# Side-chain changes in a minibinder for a YozE SAM-like protein

The target is a YozE SAM-like domain-containing protein from Eubacteriales.

Target sequence: MDRDYFDRPERYKDLNEKDKVVLDNWIKSKFEVASSNYTIRSSYGLKHDLNRDTGIYVYNGQFKGAMLAAGFTAVDERMLNWHFKMKERIPNSFYGFCLRRYKYNNSHLGDFTRDMEKAPEFPRESIDKVEIKDYLYKKHACVEAIKAFEKAWMNFEKSRK

Starting binder: MEFLFSERRRSAGFRDRAIRLIREYAIESGDPDDLDLLDEIESMSTIELEELLDILEFRRARR

Predicted complex (target, then binder):
Amino acid sequence: MDRDYFDRPERYKDLNEKDKVVLDNWIKSKFEVASSNYTIRSSYGLKHDLNRDTGIYVYNGQFKGAMLAAGFTAVDERMLNWHFKMKERIPNSFYGFCLRRYKYNNSHLGDFTRDMEKAPEFPRESIDKVEIKDYLYKKHACVEAIKAFEKAWMNFEKSRK
Amino acid sequence: MEFLFSERRRSAGFRDRAIRLIREYAIESGDPDDLDLLDEIESMSTIELEELLDILEFRRARR
């Protein structure tokens, strides 16, 4: 089997129907087409996010093929791992609340929100304060980031009334 | 070192250590996607290397 075999998007056709449905639905739930790449993650990283969220494992080519089939385009198909012209759908969560409210603010709340956006392992779907706070401590977030988190959380709770 | 409002991957020697560990872990895993990366790791940015190392370490820990 040649070196690039598993990187070819044609490998998408090799997926069984159950895994194909899971993969296709996951892509639709997480992303929407955009004019540029607004995400840090490549196809390699995204397929591991898929595995963490769904339990299925796909090869890089299978993932790339699924993205093409869903209507996304790569920034540069000459690369081994592709970045796509896409953005994340804004989840109904603490992360989503912060993106909608603070992403462009010139403030510590804005800084915190942009740090969350750049953190590949941040629990973006979470509405659990303890889970998020534990994540921030595990990653050694500075005092200012913890203070920003507490203020953002207070506002998130108020917004849910 | 996330959420420090500063770049965390600028530590001295990070690039060389990350490349060495990625190579070791990719060979250990035998996964074709991991092995294919070995041809490109010398040209990756430190952001890409950090992401790759984090993924490989996470998968390694689950074995």

All structures and binding effects described here are computed predictions, and none has been measured.

## Asp36→Arg

Asp36, in the binder's second helix, rests against target Arg3 and Leu80, close to the like charge of target Asp7. What happens when arginine reverses its charge?

The change is predicted to boost binding greatly, and this design becomes the baseline, the best so far, on which further changes are made. Arg36 keeps both packing contacts, forms a salt bridge with target Asp4 and hydrogen-bonds to the backbone of Arg3. Removing an acid from beside Asp7 probably helps, and the new bonds may add to that.

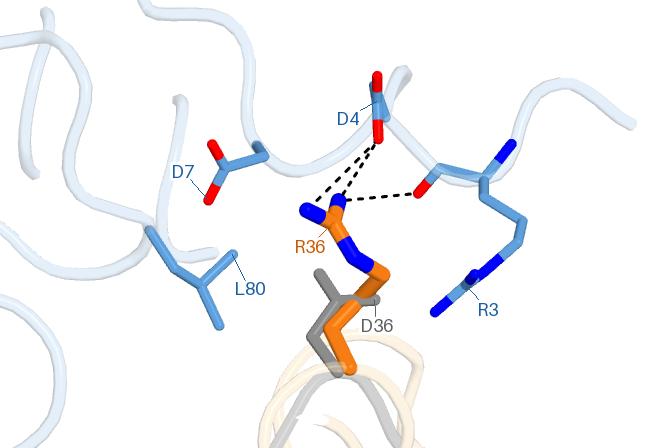
Asp36→Arg, with the old binder laid onto the new pose, the old side chain gray, the new one orange and target Arg3, Asp4, Asp7 and Leu80 blue. Each close-up shows one of several predicted models, with close polar atoms joined by dashes; the text goes by what most predictions agree on, which may be fewer bonds.

## Asp33→His and Leu56→Tyr

Binder Asp33, in helix 2, sits among target Tyr44, Lys47, Tyr59 and Asn60, making a salt bridge to Lys47 and a hydrogen bond to the Asn60 backbone. Binder Leu56, in helix 3, only grazes Tyr44. How do histidine at 33 and tyrosine at 56 fare?

Together they are expected to hurt badly, so the baseline stands. The binder can no longer be placed reliably on the target. Loss of the Lys47 salt bridge is a plausible cause, but this step cannot separate the two changes.

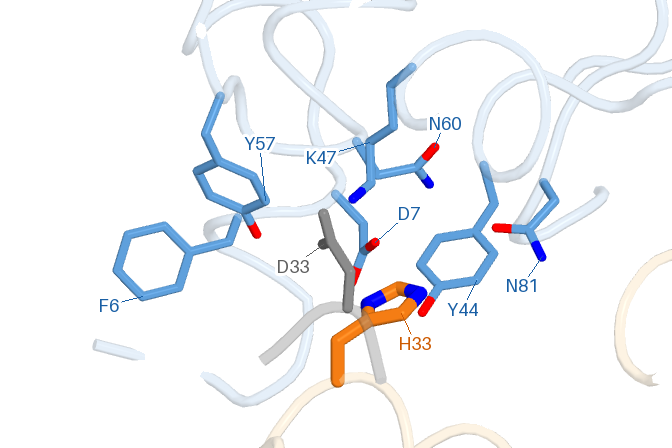
Asp33→His among target residues including Tyr44, Lys47 and Asn60.

## Pro32→Phe and Glu51→Tyr

Pro32 begins binder helix 2 and lies against target Phe6 and Tyr59. Glu51, in binder helix 3, forms salt bridges with target Arg41 and Lys103 and a hydrogen bond with Tyr104. What if both become aromatic?

The predicted effect is strongly negative, and neither change is kept. No dependable bound arrangement emerges. Proline suits the start of a helix and glutamate suits basic neighbors, so either loss could matter.

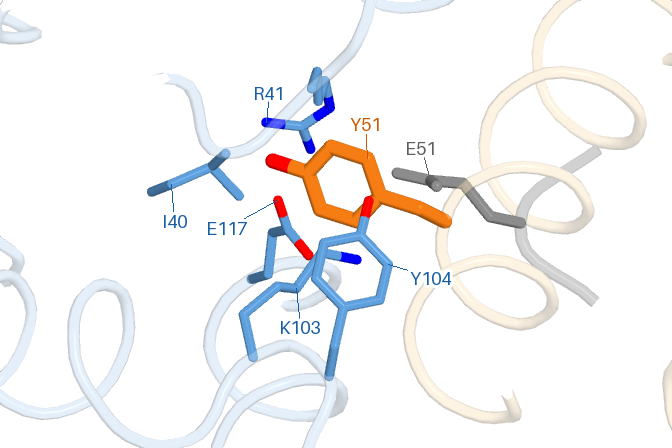
Glu51→Tyr, laid onto the earlier pose, near target Arg41, Lys103 and Tyr104.

## Glu51→Tyr

Suppose binder Pro32 stays, and only Glu51, the partner of target Arg41, Lys103 and Tyr104, becomes tyrosine. Does the answer differ?

Tyrosine alone is predicted to diminish binding, though less severely, and is dropped. It lies against target Arg41 and Gly45 and hydrogen-bonds to Asp49 and the Gly45 backbone, apparently without making up for the lost acid. The comparison suggests that Pro32→Phe added harm in the previous step.

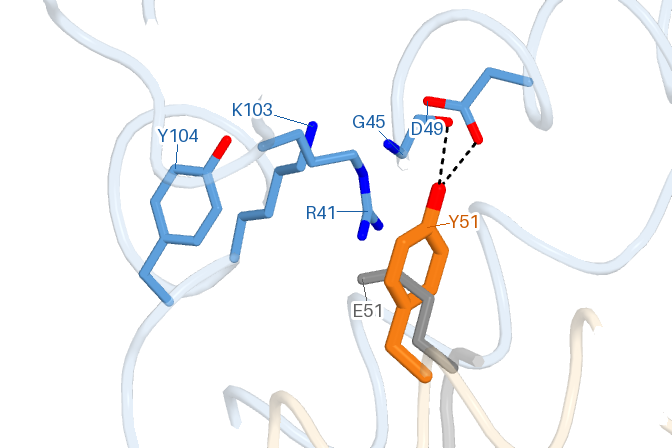
Glu51→Tyr with target Arg41, Gly45, Asp49, Lys103 and Tyr104.

## Arg10→Gln and Leu56→Gln

Arg10, in the binder's N-terminal loop, forms a salt bridge with target Asp111, while binder Leu56 just reaches target Tyr44. What does glutamine at both positions do?

Predicted binding is essentially unchanged, and the baseline stays. Gln10 has no lasting target contact, whereas Gln56 hydrogen-bonds to Tyr44. The loss and gain may cancel, or both may be minor.

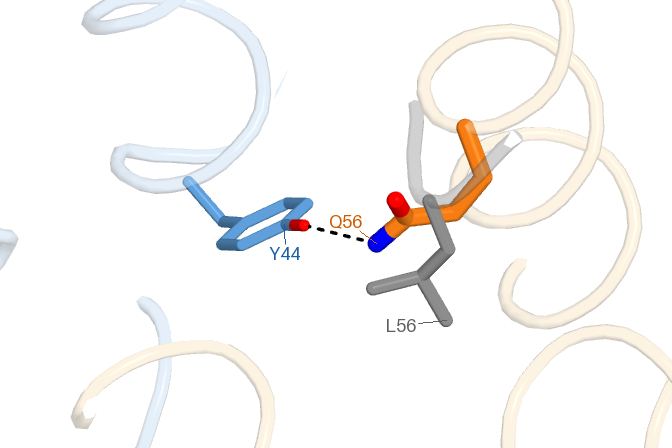
Leu56→Gln beside target Tyr44.

## Ile47→Tyr

Ile47, in binder helix 3, leans on target Tyr104, Asn106 and Arg114. How does a larger, aromatic side chain do here?

The predicted effect is neutral, and isoleucine is retained. The binder shifts, leaving Tyr47 only brushing target Ile40 and bringing binder Phe58 against target Glu121. The original contacts of Ile47 therefore seem dispensable.

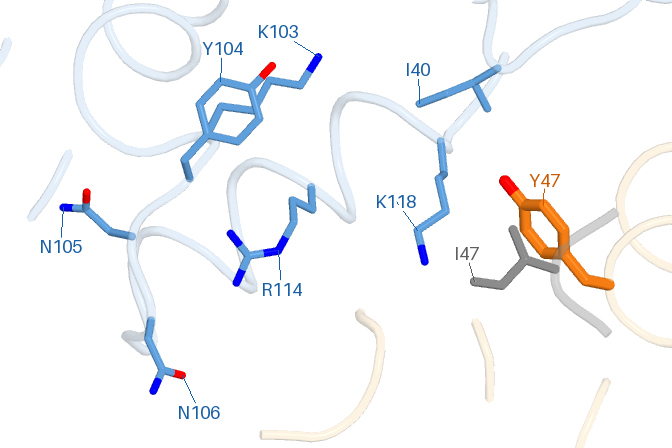
Ile47→Tyr with target residues including Ile40, Tyr104, Asn106 and Arg114.

## Glu2→Lys and Arg59→Ser

Glu2, in the binder's loop, touches target Ala119 and Lys139 and hydrogen-bonds to Tyr135. Arg59, late in binder helix 3, skims target Tyr44, Asn51 and Tyr57. What follows from reversing the first charge and removing the second?

The pair is expected to help, and both changes enter the baseline. The binder settles differently, with Lys2 just reaching target Asp115 and Ser59 just reaching target His48. Such faint contacts do not explain the gain, and neither change can be credited alone.

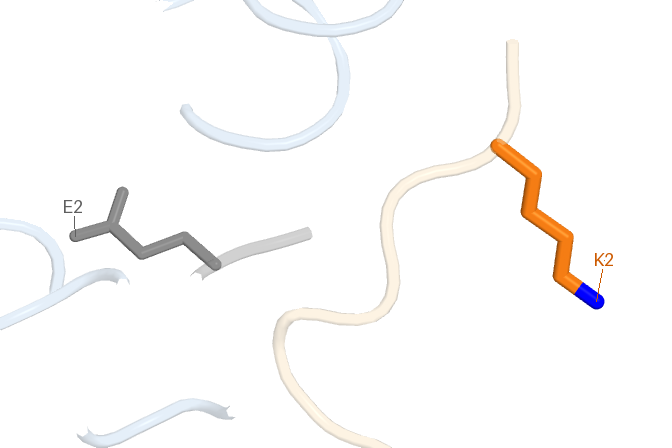
Glu2→Lys, with the old binder laid onto the new pose and no target residue close enough to draw.

## Leu52→Ile

Leu52, in binder helix 3, rests on target Tyr44. Does it matter if its isomer, isoleucine, takes over?

It does: the change is predicted to boost binding and is carried forward. Ile52 still meets Tyr44, while binder Glu51 exchanges its salt bridge to target Arg41 for hydrogen bonding to Ser42. Branching nearer the backbone may seat the helix more favorably, although position 52 gains no new partner.

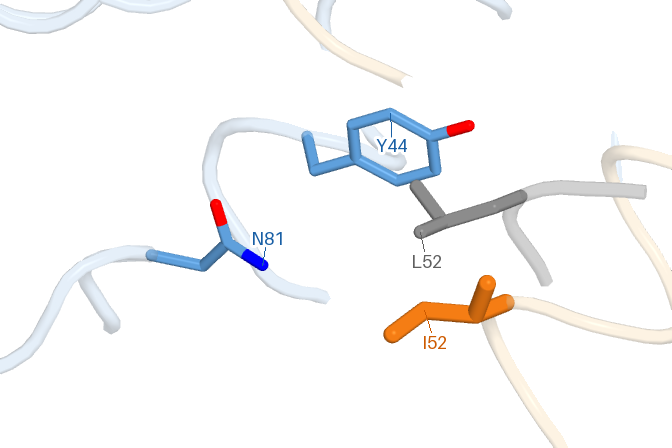
Leu52→Ile with target Tyr44 and Asn81.

## Glu51→His

Binder Glu51 now lies against target Ser42, hydrogen-bonding to its side chain and backbone. Can histidine fill that role?

Histidine is expected to hurt, so glutamate stays. His51 rests on target Ile40 and makes neither bond to Ser42. A carboxylate can accept hydrogen bonds from a hydroxyl and a backbone amide together, which probably suits this site better.

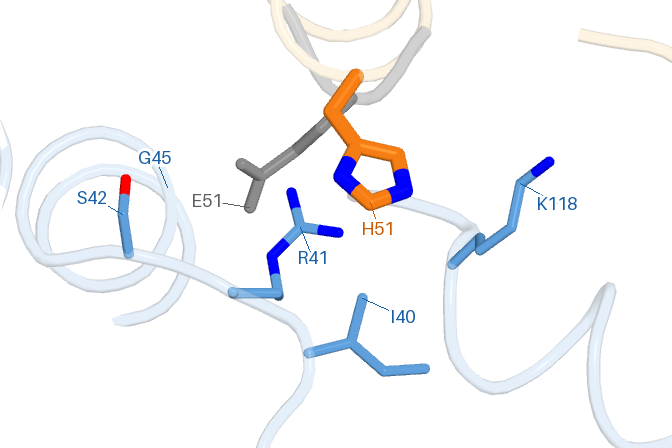
Glu51→His with target residues including Ile40, Arg41 and Ser42.

## Pro32→Ile and Ile52→His

Binder Pro32 contacts target Phe6 and Tyr59, and binder Ile52 contacts target Tyr44. What comes of offering these rings isoleucine and histidine, respectively?

This step is predicted to diminish binding sharply and is discarded. Both new residues keep the old partners, but binder Glu51 loses its bonds to target Ser42, and binder Ile55 leaves target Pro120. Losing proline's rigidity or placing a polar ring against Tyr44 could each disturb the fit.

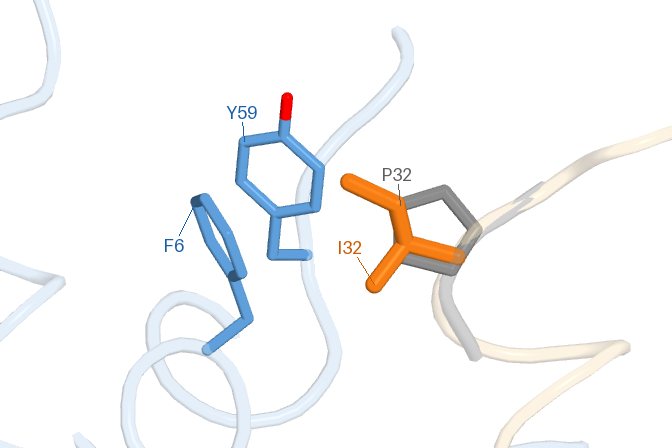
Pro32→Ile beside target Phe6 and Tyr59, with the old binder laid onto the new pose.

## Leu56→Ile

Binder Leu56, a helical turn beyond Ile52, makes only glancing contact with target Tyr44. What does isoleucine do at this position?

Here the predicted effect is negative, and leucine remains. Ile56 finds no steady partner, while binder Asp33 loses contact with target Tyr44 and binder Ile55 with target Pro120. The altered branching may nudge the helix, though the slight original contact explains little.

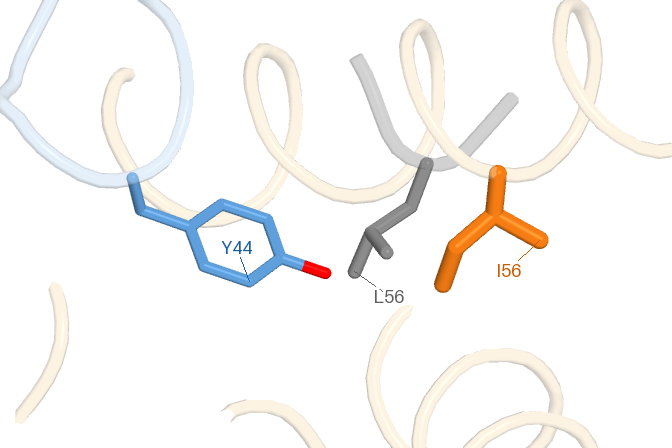
Leu56→Ile near target Tyr44.

## Asp33→Phe

Binder Asp33 bonds to target Lys47 and the Asn60 backbone, but also lies near the acidic Asp7 and against Tyr44 and Tyr59. Does phenylalanine suit these mixed surroundings?

It is expected to hurt greatly, and aspartate is kept. Phe33 touches target Tyr44, Lys47, Asn60 and Leu80 without either polar bond, and binder Pro32 comes away from target Phe6 and Tyr59. Together with the histidine step, this suggests that a small acid anchors this end of helix 2.

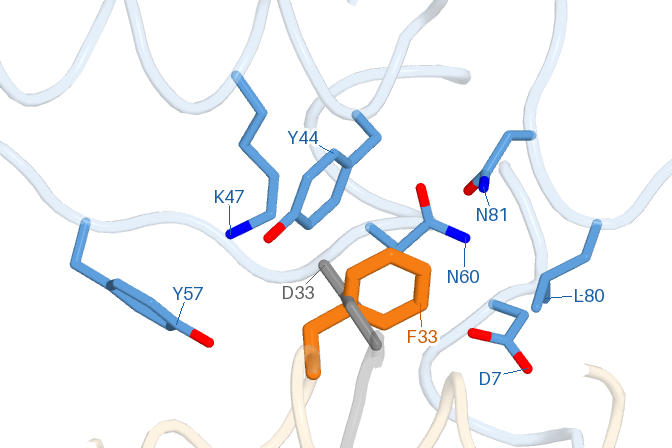
Asp33→Phe among target residues including Asp7, Tyr44, Lys47, Asn60 and Leu80.

## Arg36→Phe and Arg62→His

Binder Arg36 bonds to target Asp4 and the Arg3 backbone and touches Leu80. Arg62, near the binder's C-terminus, forms a salt bridge with target Glu121. What happens when both arginines go?

Predicted binding holds about level, and the baseline is unchanged. Phe36 nestles against target Met1, Arg3, Phe6 and Leu80, while His62 makes no persistent contact. Packing may substitute for the polar bonds at 36, so much of the first step's gain may come from removing aspartate.

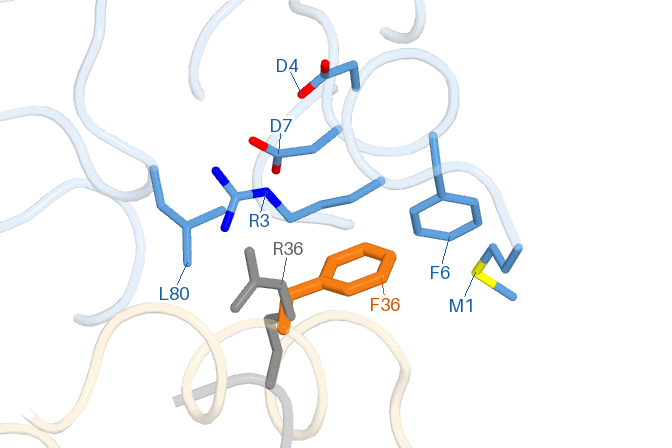
Arg36→Phe with target Met1, Arg3, Asp4, Phe6, Asp7 and Leu80.

## Phe5→Tyr

Phe5, in the binder's loop, touches target Asp115 and Ala145, and its backbone hydrogen-bonds to Asp115. What does adding a hydroxyl to the ring do?

It is expected neither to help nor to hurt, and is not adopted. Tyr5 instead lies against target Lys139 and hydrogen-bonds to it. The loop seems able to trade one set of contacts for another.

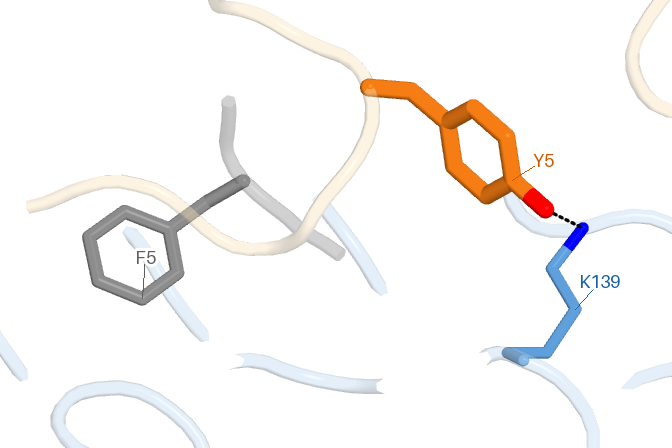
Phe5→Tyr beside target Lys139, with the old binder laid onto the new pose.

## Phe5→Asp and Glu51→Trp

Binder Phe5 meets target Asp115 and Ala145, and binder Glu51 bonds to target Ser42. What if the ring becomes an acid and the acid a large ring?

The combination is predicted to diminish binding and is set aside. Asp5 has no stable contact, perhaps because Asp115 repels it. Trp51 rests on target Ile40 and Pro120 without bonding to Ser42. Either change could be responsible.

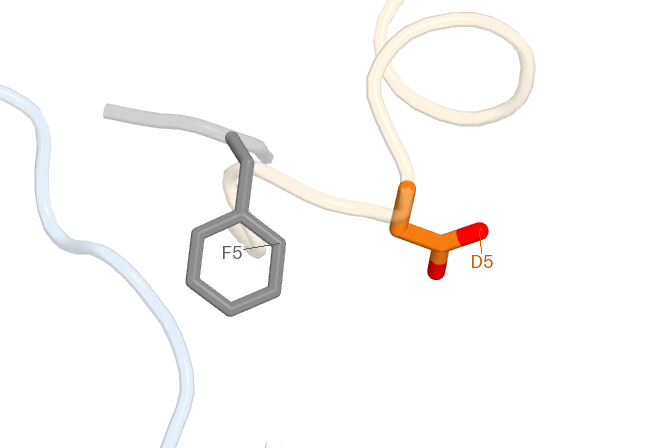
Phe5→Asp, with the old binder laid onto the new pose and no target residue near enough to show.

## Lys2→Trp and Asp39→Trp

Binder Lys2 now has no regular partner, and Asp39, in binder helix 2, only brushes target Arg3. Does tryptophan at both sites make a difference?

Little difference in binding is predicted, so the baseline holds. Trp2 reaches target Asp111 and Trp39 lies along Arg3, but binder Leu4 loses target Phe112 and binder Asp33 loses target Tyr44. Added packing at the margins may simply be offset elsewhere.

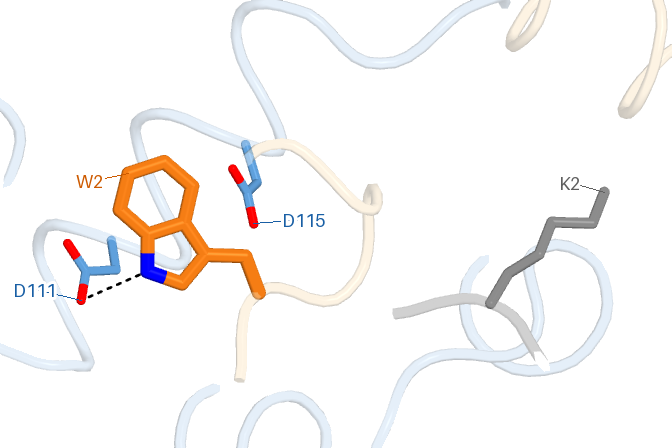
Lys2→Trp near target Asp111 and Asp115, with the old binder laid onto the new pose.

## Glu51→Asn

Binder Glu51 hydrogen-bonds to target Ser42. Can asparagine, shorter and neutral but still polar, stand in?

The predicted effect is negative, and glutamate stays. Asn51 only skims target Ile40 and Pro120. Like histidine and tryptophan, it misses Ser42, suggesting that glutamate's reach, its charge or both matter.

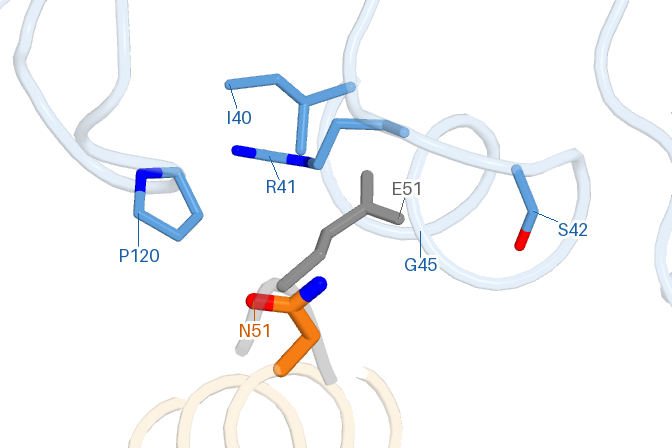
Glu51→Asn with target Ile40, Arg41, Ser42, Gly45 and Pro120.

## Glu2→Lys, Asp36→Arg, Leu52→Ile and Arg59→Ser together

The best design overall carries these four changes and is predicted to bind far better than the starting binder.

Final binder: MKFLFSERRRSAGFRDRAIRLIREYAIESGDPDDLRLLDEIESMSTIELEEILDILEFSRARR

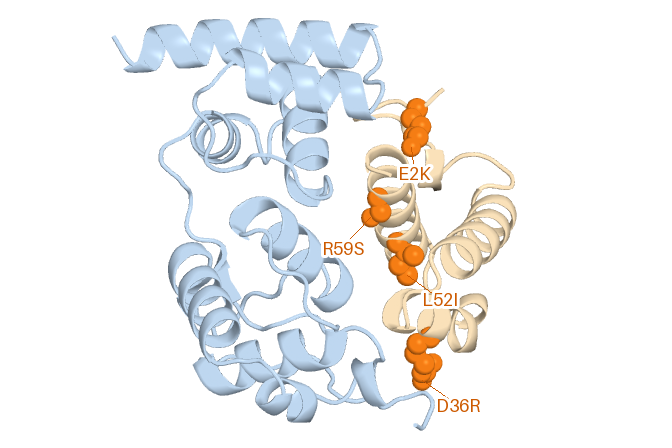
The whole final complex, with the target pale blue, the binder pale orange and side chains that differ from the start as orange spheres.

## What this target wants from a binder

The predictions favor two binder helices gathered around target Tyr44. At the start of helix 2, they favor proline at 32 against target Phe6 and Tyr59, and a small acid at 33 for target Lys47 and Asn60. Position 36 does well with arginine, and apparently phenylalanine, whereas aspartate is disfavored.

On helix 3, the predictions favor glutamate at 51 for target Ser42, isoleucine at 52 against Tyr44, and leucine over isoleucine at 56. Binder Asp34, Leu37 and Ile55 also meet Tyr44, and binder Phe58 rests near target Tyr135, but these positions are not varied. Lys2 and Ser59 are supported only as a pair, and the N-terminal loop appears fairly tolerant, accepting phenylalanine or tyrosine at 5.

The predictions argue most clearly against giving up the acids at 33 and 51. They also disfavor both paired changes that remove Pro32, and show no benefit from extra aromatic bulk at the margins.